# Fitting a minibinder to a DUF488 surface

How do you grip a protein surface where small, greasy side chains sit among charged ones? Alanine, valine and proline offer little to wrap around, while aspartate and arginine need polar partners if they are to give up their water. That is the problem this site on a bacterial DUF488 family protein poses for an 85-residue minibinder.

Target: MTIRIKRVYDAPSTADGSRVLVDRLWPRGVSRARADLDEWLKDVAPSPGLRTWWNHDPDRIDEFAVRYRAELDVDPTAAVAVARLRSLVAANARAGTAITLVYGARDPLVNHARILGEYLEATRTAPPAASPPAAGPPAGEHARTSPGSLPAGTPPTP

Starting binder: NEEDLSFSEQFEKLKKEVKSKLKDEKKFEKVMKAIAEQVKEDLKLLESGKLTVEALEGIPANSKINKMAFRVIIAGYKELQAKKQ

A model of the two together, with the target as the first chain:
């Protein structure tokens, strides 16, 4: 079973298996028929504040990846979407079909879908329940210097 | 022992965990609605045979909420199967 990523603008293929859109907003200029999606899991996408701070800046991709993985682990909204996505991955593995994370971003290396795919693969042996990496969310400095990053507008998380 | 808890007991444990992480009532309600929808959809996969309890038990659970959500789903499925007997 393979977890794949594919731009929503590229033609669907039977090799895609289940097609899951992982963007928060519907992609511009794409009809529902052309997208040919099995599911839209918008809550697995980066938070609006993180997306705005990152703004697809390739120089920030490593920090974005750390912060995005932390959202997937800790934020309850994202965690529920991750659980759903993991169930779909398991169902596709059982069926012998791929699951394809569909995204709108132009760059196939600088996008959240790649990081999400790696996140799903990386937890295979011993998932850390709440492992904060040493390069985890920066100690508030980057979040406070990024006007679109709004941790103060997020409810306190215990 | 916790694997043997009922659907209702598993759901209440998950609800308490989400509540402990979300103080904003609107966000809490949205998350609980998403959980209910996930439970419903995954139960459909189980009843159709597209998913199995064994497959769910093998999923890496890298967050406490994920782990608890899968336990809720498994408990719900077992109770549904028991009613069919």

All structures and binding effects here are computed, not measured. Each mutant is built from, and compared with, the best design so far: the incumbent.

## Leu22Ser and Ala34Leu

The binder is modified through Leu22Ser and Ala34Leu, and its predicted affinity rises. Loop position 22 loses most of its contact with target Pro76, while Leu34 in helix 2 brushes target Asp43, Thr77 and Val80. Binder Lys27 also gains a salt bridge to Asp75 and contact with Pro76, which may explain the gain. Both mutations carry forward, with neither tested alone.

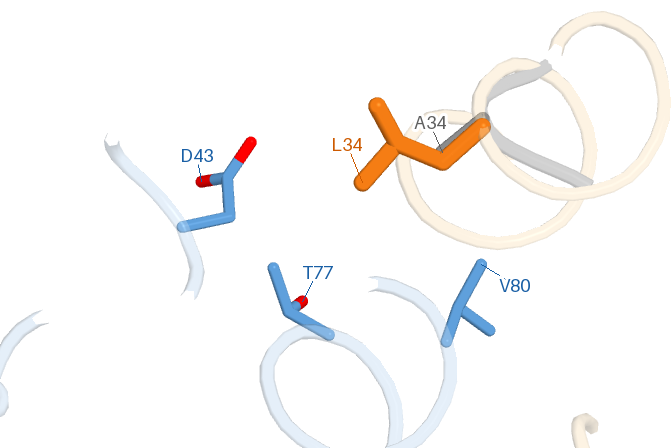
Ala34Leu beside target Asp43, Thr77 and Val80, with the old side chain gray, the new one orange and target residues blue. These views use one predicted model apiece and draw its polar contacts as dashes; a bond that most other predictions lack is treated as absent in the text.

## Ile35Val and Asn66Pro

Honestly, the Ile35Val/Asn66Pro mutant looks like a big step backward in predicted binding. It cannot be placed reliably on the target. Valine shortens the helix 2 side chain that covered target Val80, and proline, lacking a backbone NH, may disrupt helix 4 where Asn66 met target Ala79 and Ala83. Either could be responsible. The incumbent stays.

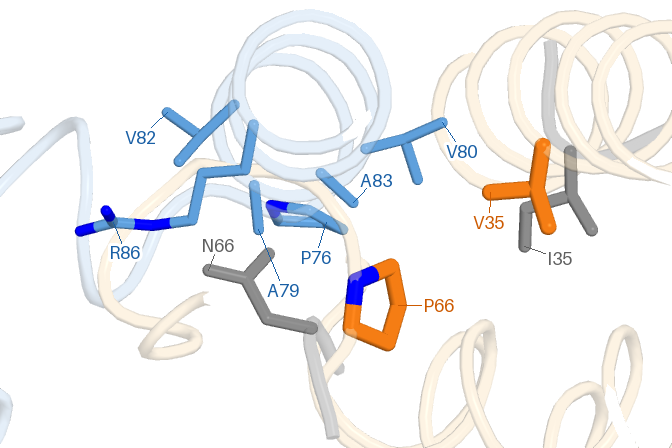
Asn66Pro and Ile35Val laid onto the earlier pose, near target Ala79, Val80 and Ala83.

## Ser22Gly and Ile35Leu

Predicted affinity after Ser22Gly and Ile35Leu: essentially unchanged. Leucine covers target Val80 as isoleucine did, suggesting that either hydrophobic shape fits. Gly22 and binder Lys27 lose touch with target Pro76, and binder Lys30 sits near the like-charged target Arg24, with little net effect. Neither mutation is kept.

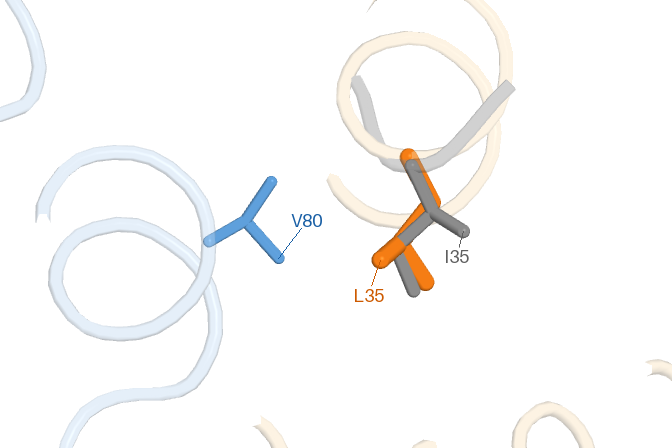
Ile35Leu beside target Val80.

## Lys27Gln

With Lys27Gln, the binder's modelled affinity climbs. This helix 2 residue trades its salt bridge with target Asp75 for hydrogen bonds to Asp75 and Thr77, while still resting against Pro76. Binder Lys30 now meets Thr77 too. A neutral amide can both donate and accept hydrogen bonds, which plausibly suits this polar edge. The mutant becomes the incumbent.

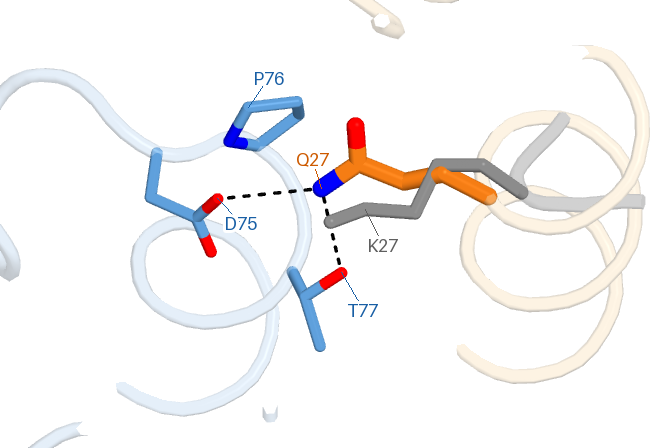
Lys27Gln with target Asp75, Pro76 and Thr77.

## Lys30Met, Ile35Glu and Asn62Arg

The mutant combining Lys30Met, Ile35Glu and Asn62Arg looks far weaker in the prediction, which finds no trustworthy binding arrangement. Methionine cannot keep Lys30's salt bridge to target Asp43, and glutamate puts a charge where Ile35 covered Val80. Arginine replaces a compact loop residue that hydrogen-bonded to target Asp73, Arg86 and Tyr119. The causes cannot be separated, and all are dropped.

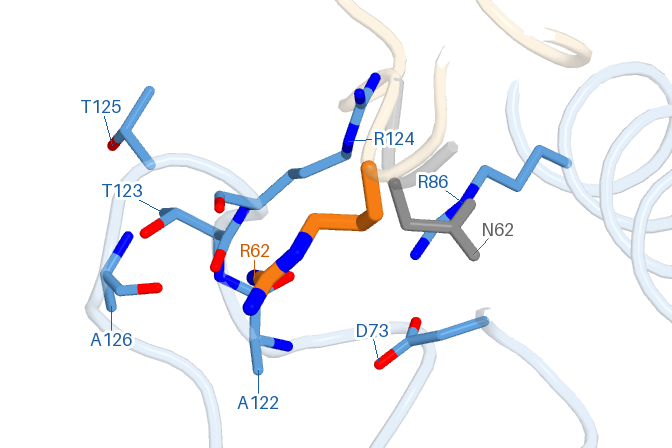
Asn62Arg laid onto the earlier pose, near target Asp73, Arg86 and Thr123.

## Thr52Asn

Computed affinity after Thr52Asn: about the same. Both small polar side chains lie against target Arg94, so this loop position seems undemanding. Binder Ser63 picks up a contact with target Asp73 without evident benefit. Thr52 stays.

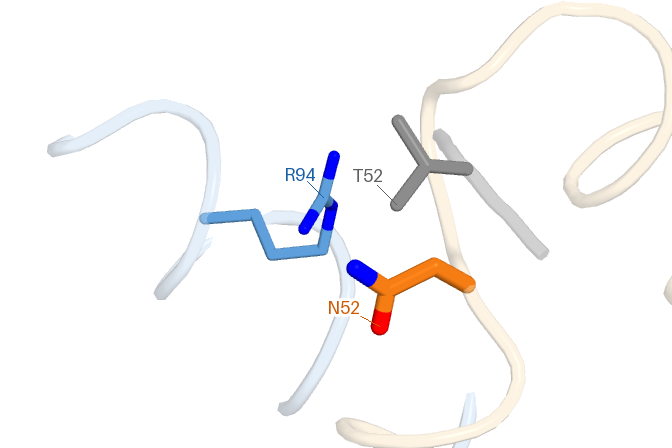
Thr52Asn next to target Arg94.

## Leu51Tyr

Leu51Tyr modifies the same loop, and predicted affinity falls steeply. Tyrosine keeps leucine's contacts with target Ala90 and Ala91 and adds Ser87, so the contacts alone do not explain the loss. Perhaps a rigid ring with a polar tip sits poorly against the alanines' methyl groups. Leu51 stays.

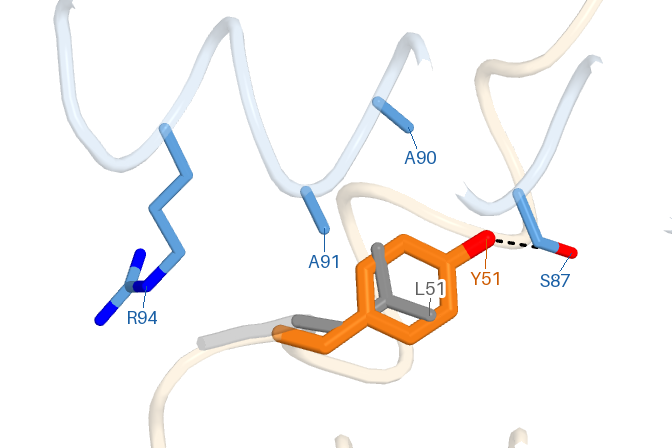
Leu51Tyr with target Ser87, Ala90, Ala91 and Arg94.

## Asp42Gln and Pro60Asp

Frankly, the Asp42Gln/Pro60Asp mutant looks like a major setback for modelled binding. Position 42 in helix 2 loses its hydrogen bond to target Ser87, and loop position 60 no longer grazes Arg86 and Arg124. The binder shifts, and its Gln38, Leu51 and Ile59 leave target Ala83, Ala91 and Ala90, respectively. Losing proline's rigidity may unsettle the loop, though that mutation is not isolated. The incumbent holds.

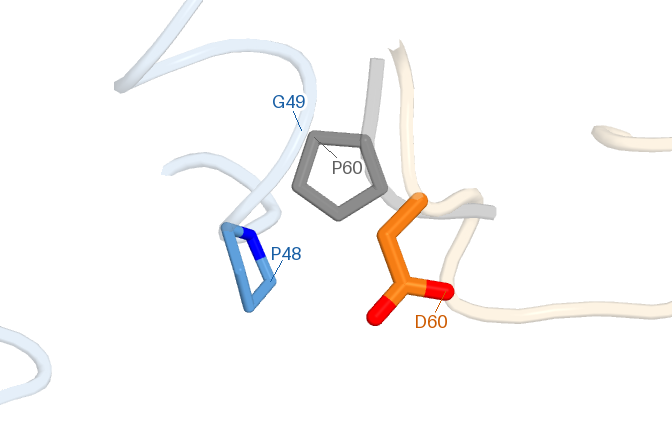
Pro60Asp with target Pro48 and Gly49, the old binder laid onto the new pose.

## Glu41Met

Expected affinity after Glu41Met: little changed. In helix 2, glutamate only skimmed target Arg84, whereas methionine lies against Arg84 and Leu88. The added hydrophobic contact may simply offset the loss of a negative charge near arginine. Glu41 remains.

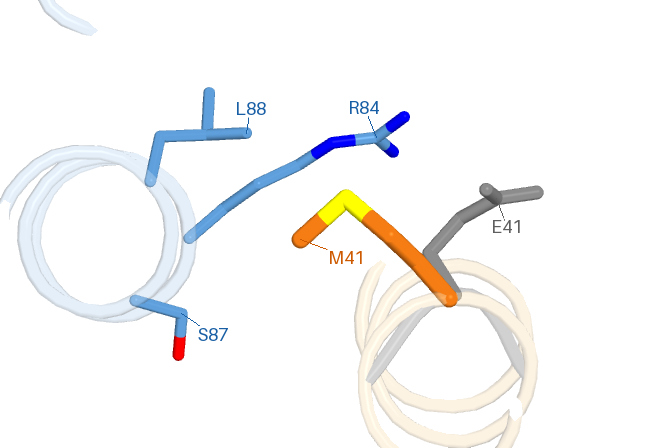
Glu41Met beside target Arg84, Ser87 and Leu88.

## Gln27Glu, Gln38Phe and Ala61Pro

Gln27Glu, Gln38Phe and Ala61Pro go in together, and predicted affinity holds steady. Glu27 gives up glutamine's hydrogen bonds and brings a negative charge close to target Asp75, while binder Lys30 leaves Thr77. Phe38 in helix 2 adds target Val80 to its contacts with Ala83 and Arg84, and Pro61 in the loop just reaches Arg86. Gains and losses may cancel. None carries forward.

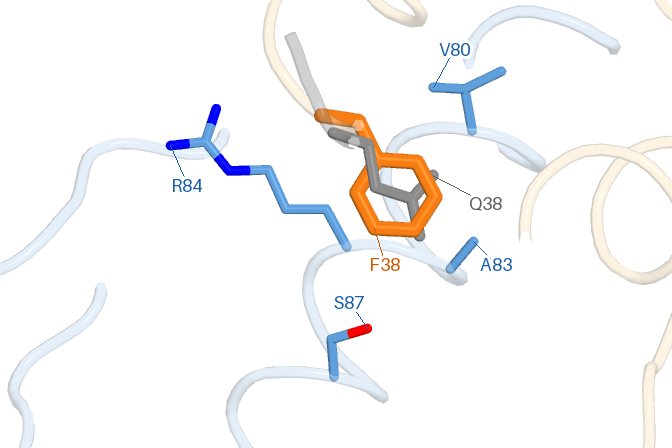
Gln38Phe with target Val80, Ala83, Arg84 and Ser87.

## Leu56Tyr and Ala61Thr

The Leu56Tyr/Ala61Thr mutant looks like a wash in predicted binding. Tyr56 in helix 3 only grazes target Ser87, as leucine did, and Thr61 lightly touches Arg86 and Thr123. Binder Leu45 and Ile59 gain contacts around Ser87, but Gly49 and Thr52 let go of target Arg94. Contact seems merely redistributed, and the incumbent stands.

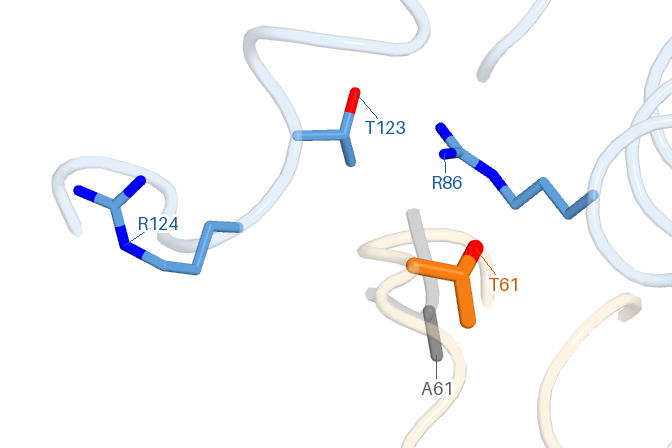
Ala61Thr near target Arg86, Thr123 and Arg124.

## Val31Thr, Asn62Lys and Asn66Glu

Modelled affinity after Val31Thr, Asn62Lys and Asn66Glu: improved. Thr31 in helix 2 keeps valine's contact with target Pro76 and adds a hydrogen bond to Thr77. Lys62 exchanges asparagine's hydrogen bonds for a salt bridge to Asp73, still touching Tyr119. Glu66 leaves Ala79, lies along Val82 and Ala83, and forms a salt bridge with Arg86. Complementary charges and a well-placed hydroxyl plausibly help, but the credit belongs to the set, which joins the incumbent.

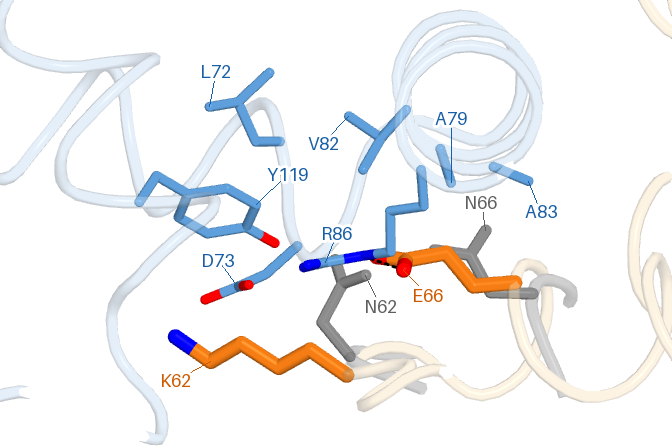
Asn62Lys and Asn66Glu with target Asp73, Val82, Ala83, Arg86 and Tyr119.

## Gln38Phe and Asp42Gln

Pairing Gln38Phe with Asp42Gln leaves computed affinity level. Phe38 spreads across target Ala83, Arg84 and Ser87. Gln42 keeps the Ser87 hydrogen bond but loses the salt bridge to Arg84, which binder Glu41 takes over. Glutamine is thus tolerated here, hinting that the earlier Asp42Gln/Pro60Asp loss involved Pro60Asp. Neither mutation is adopted.

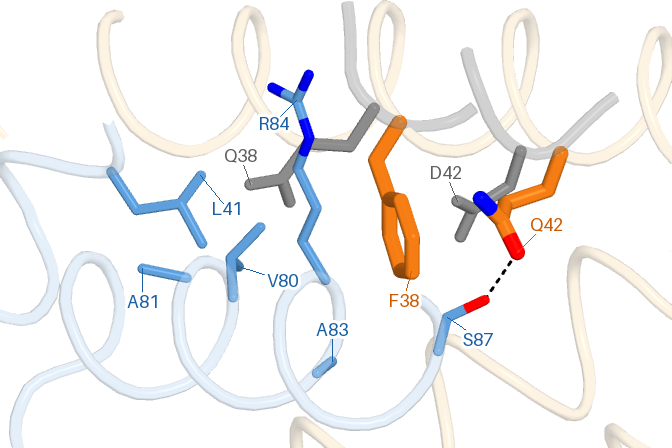
Gln38Phe and Asp42Gln with target Val80, Ala83, Arg84 and Ser87.

## Asp42Glu

Honestly, the Asp42Glu mutant looks like a draw in predicted affinity. The longer acid keeps the salt bridge to target Arg84 and the hydrogen bond to Ser87. It also leans against Arg84 as binder Glu41 loses that contact, so little seems gained overall. Asp42 stays.

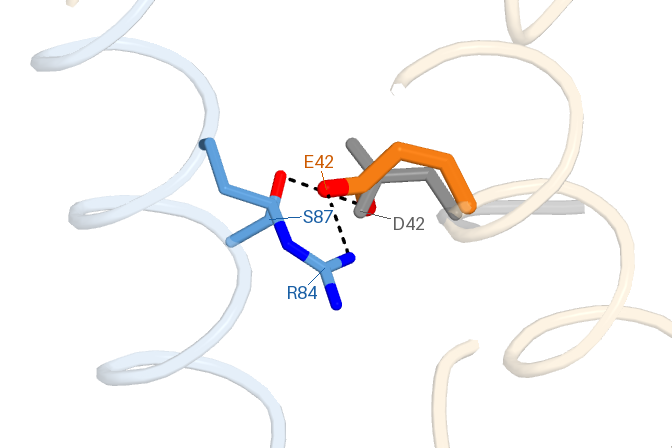
Asp42Glu with target Arg84 and Ser87.

## Lys50Met

Predicted affinity after Lys50Met: effectively unchanged. This loop residue hydrogen-bonds to target Arg94 through its backbone, which methionine does equally well. Binder Lys62 loses some contact with target Asp73 at no apparent cost. Lys50 is retained.

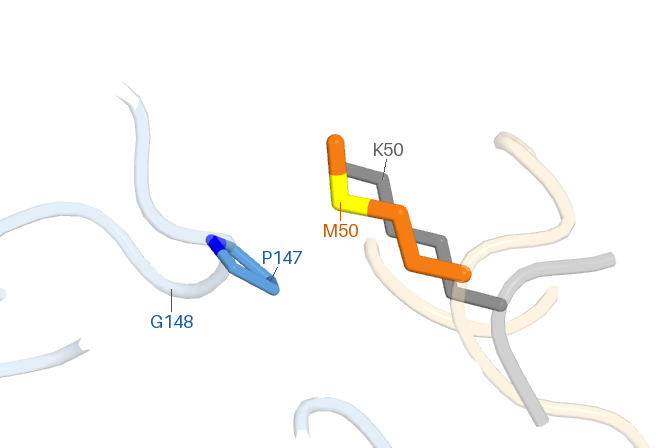
Lys50Met with target Pro147 and Gly148.

## Leu22Ser, Lys27Gln, Val31Thr, Ala34Leu, Asn62Lys and Asn66Glu together

The best design carries these six mutations. It is predicted to bind far better than the start, with a confidently modelled interface.

Final binder: NEEDLSFSEQFEKLKKEVKSKSKDEKQFEKTMKLIAEQVKEDLKLLESGKLTVEALEGIPAKSKIEKMAFRVIIAGYKELQAKKQ

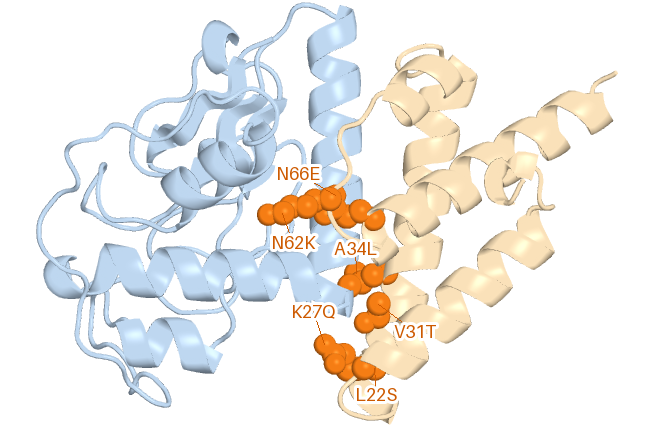
The final complex, with the target pale blue, the binder pale orange and side chains that differ from the start as orange spheres.

What does this target want? The predictions favor a hydrophobic center: isoleucine or leucine at binder position 35 over target Val80, Ile65 against Pro76 and Ala79, Phe70 over Ala83, and Leu51 and Ile59 around Ala90.

At the edges, they favor matched polar groups. Binder Gln27 and Thr31 hydrogen-bond around target Asp75 and Thr77, while binder Lys30, Lys62 and Glu66 pair with target Asp43, Asp73 and Arg86, respectively. An acid at binder position 41 or 42 meets target Arg84, and the backbone at 49 and 50 holds Arg94.

The clearest thing to avoid is tyrosine at binder position 51. Valine or glutamate at 35, methionine at 30, aspartate at 60, arginine at 62 and proline at 66 are suspect, though each appears only in combination. Added bulk at 38, 41 or 56 brings no predicted gain in the mutants tried.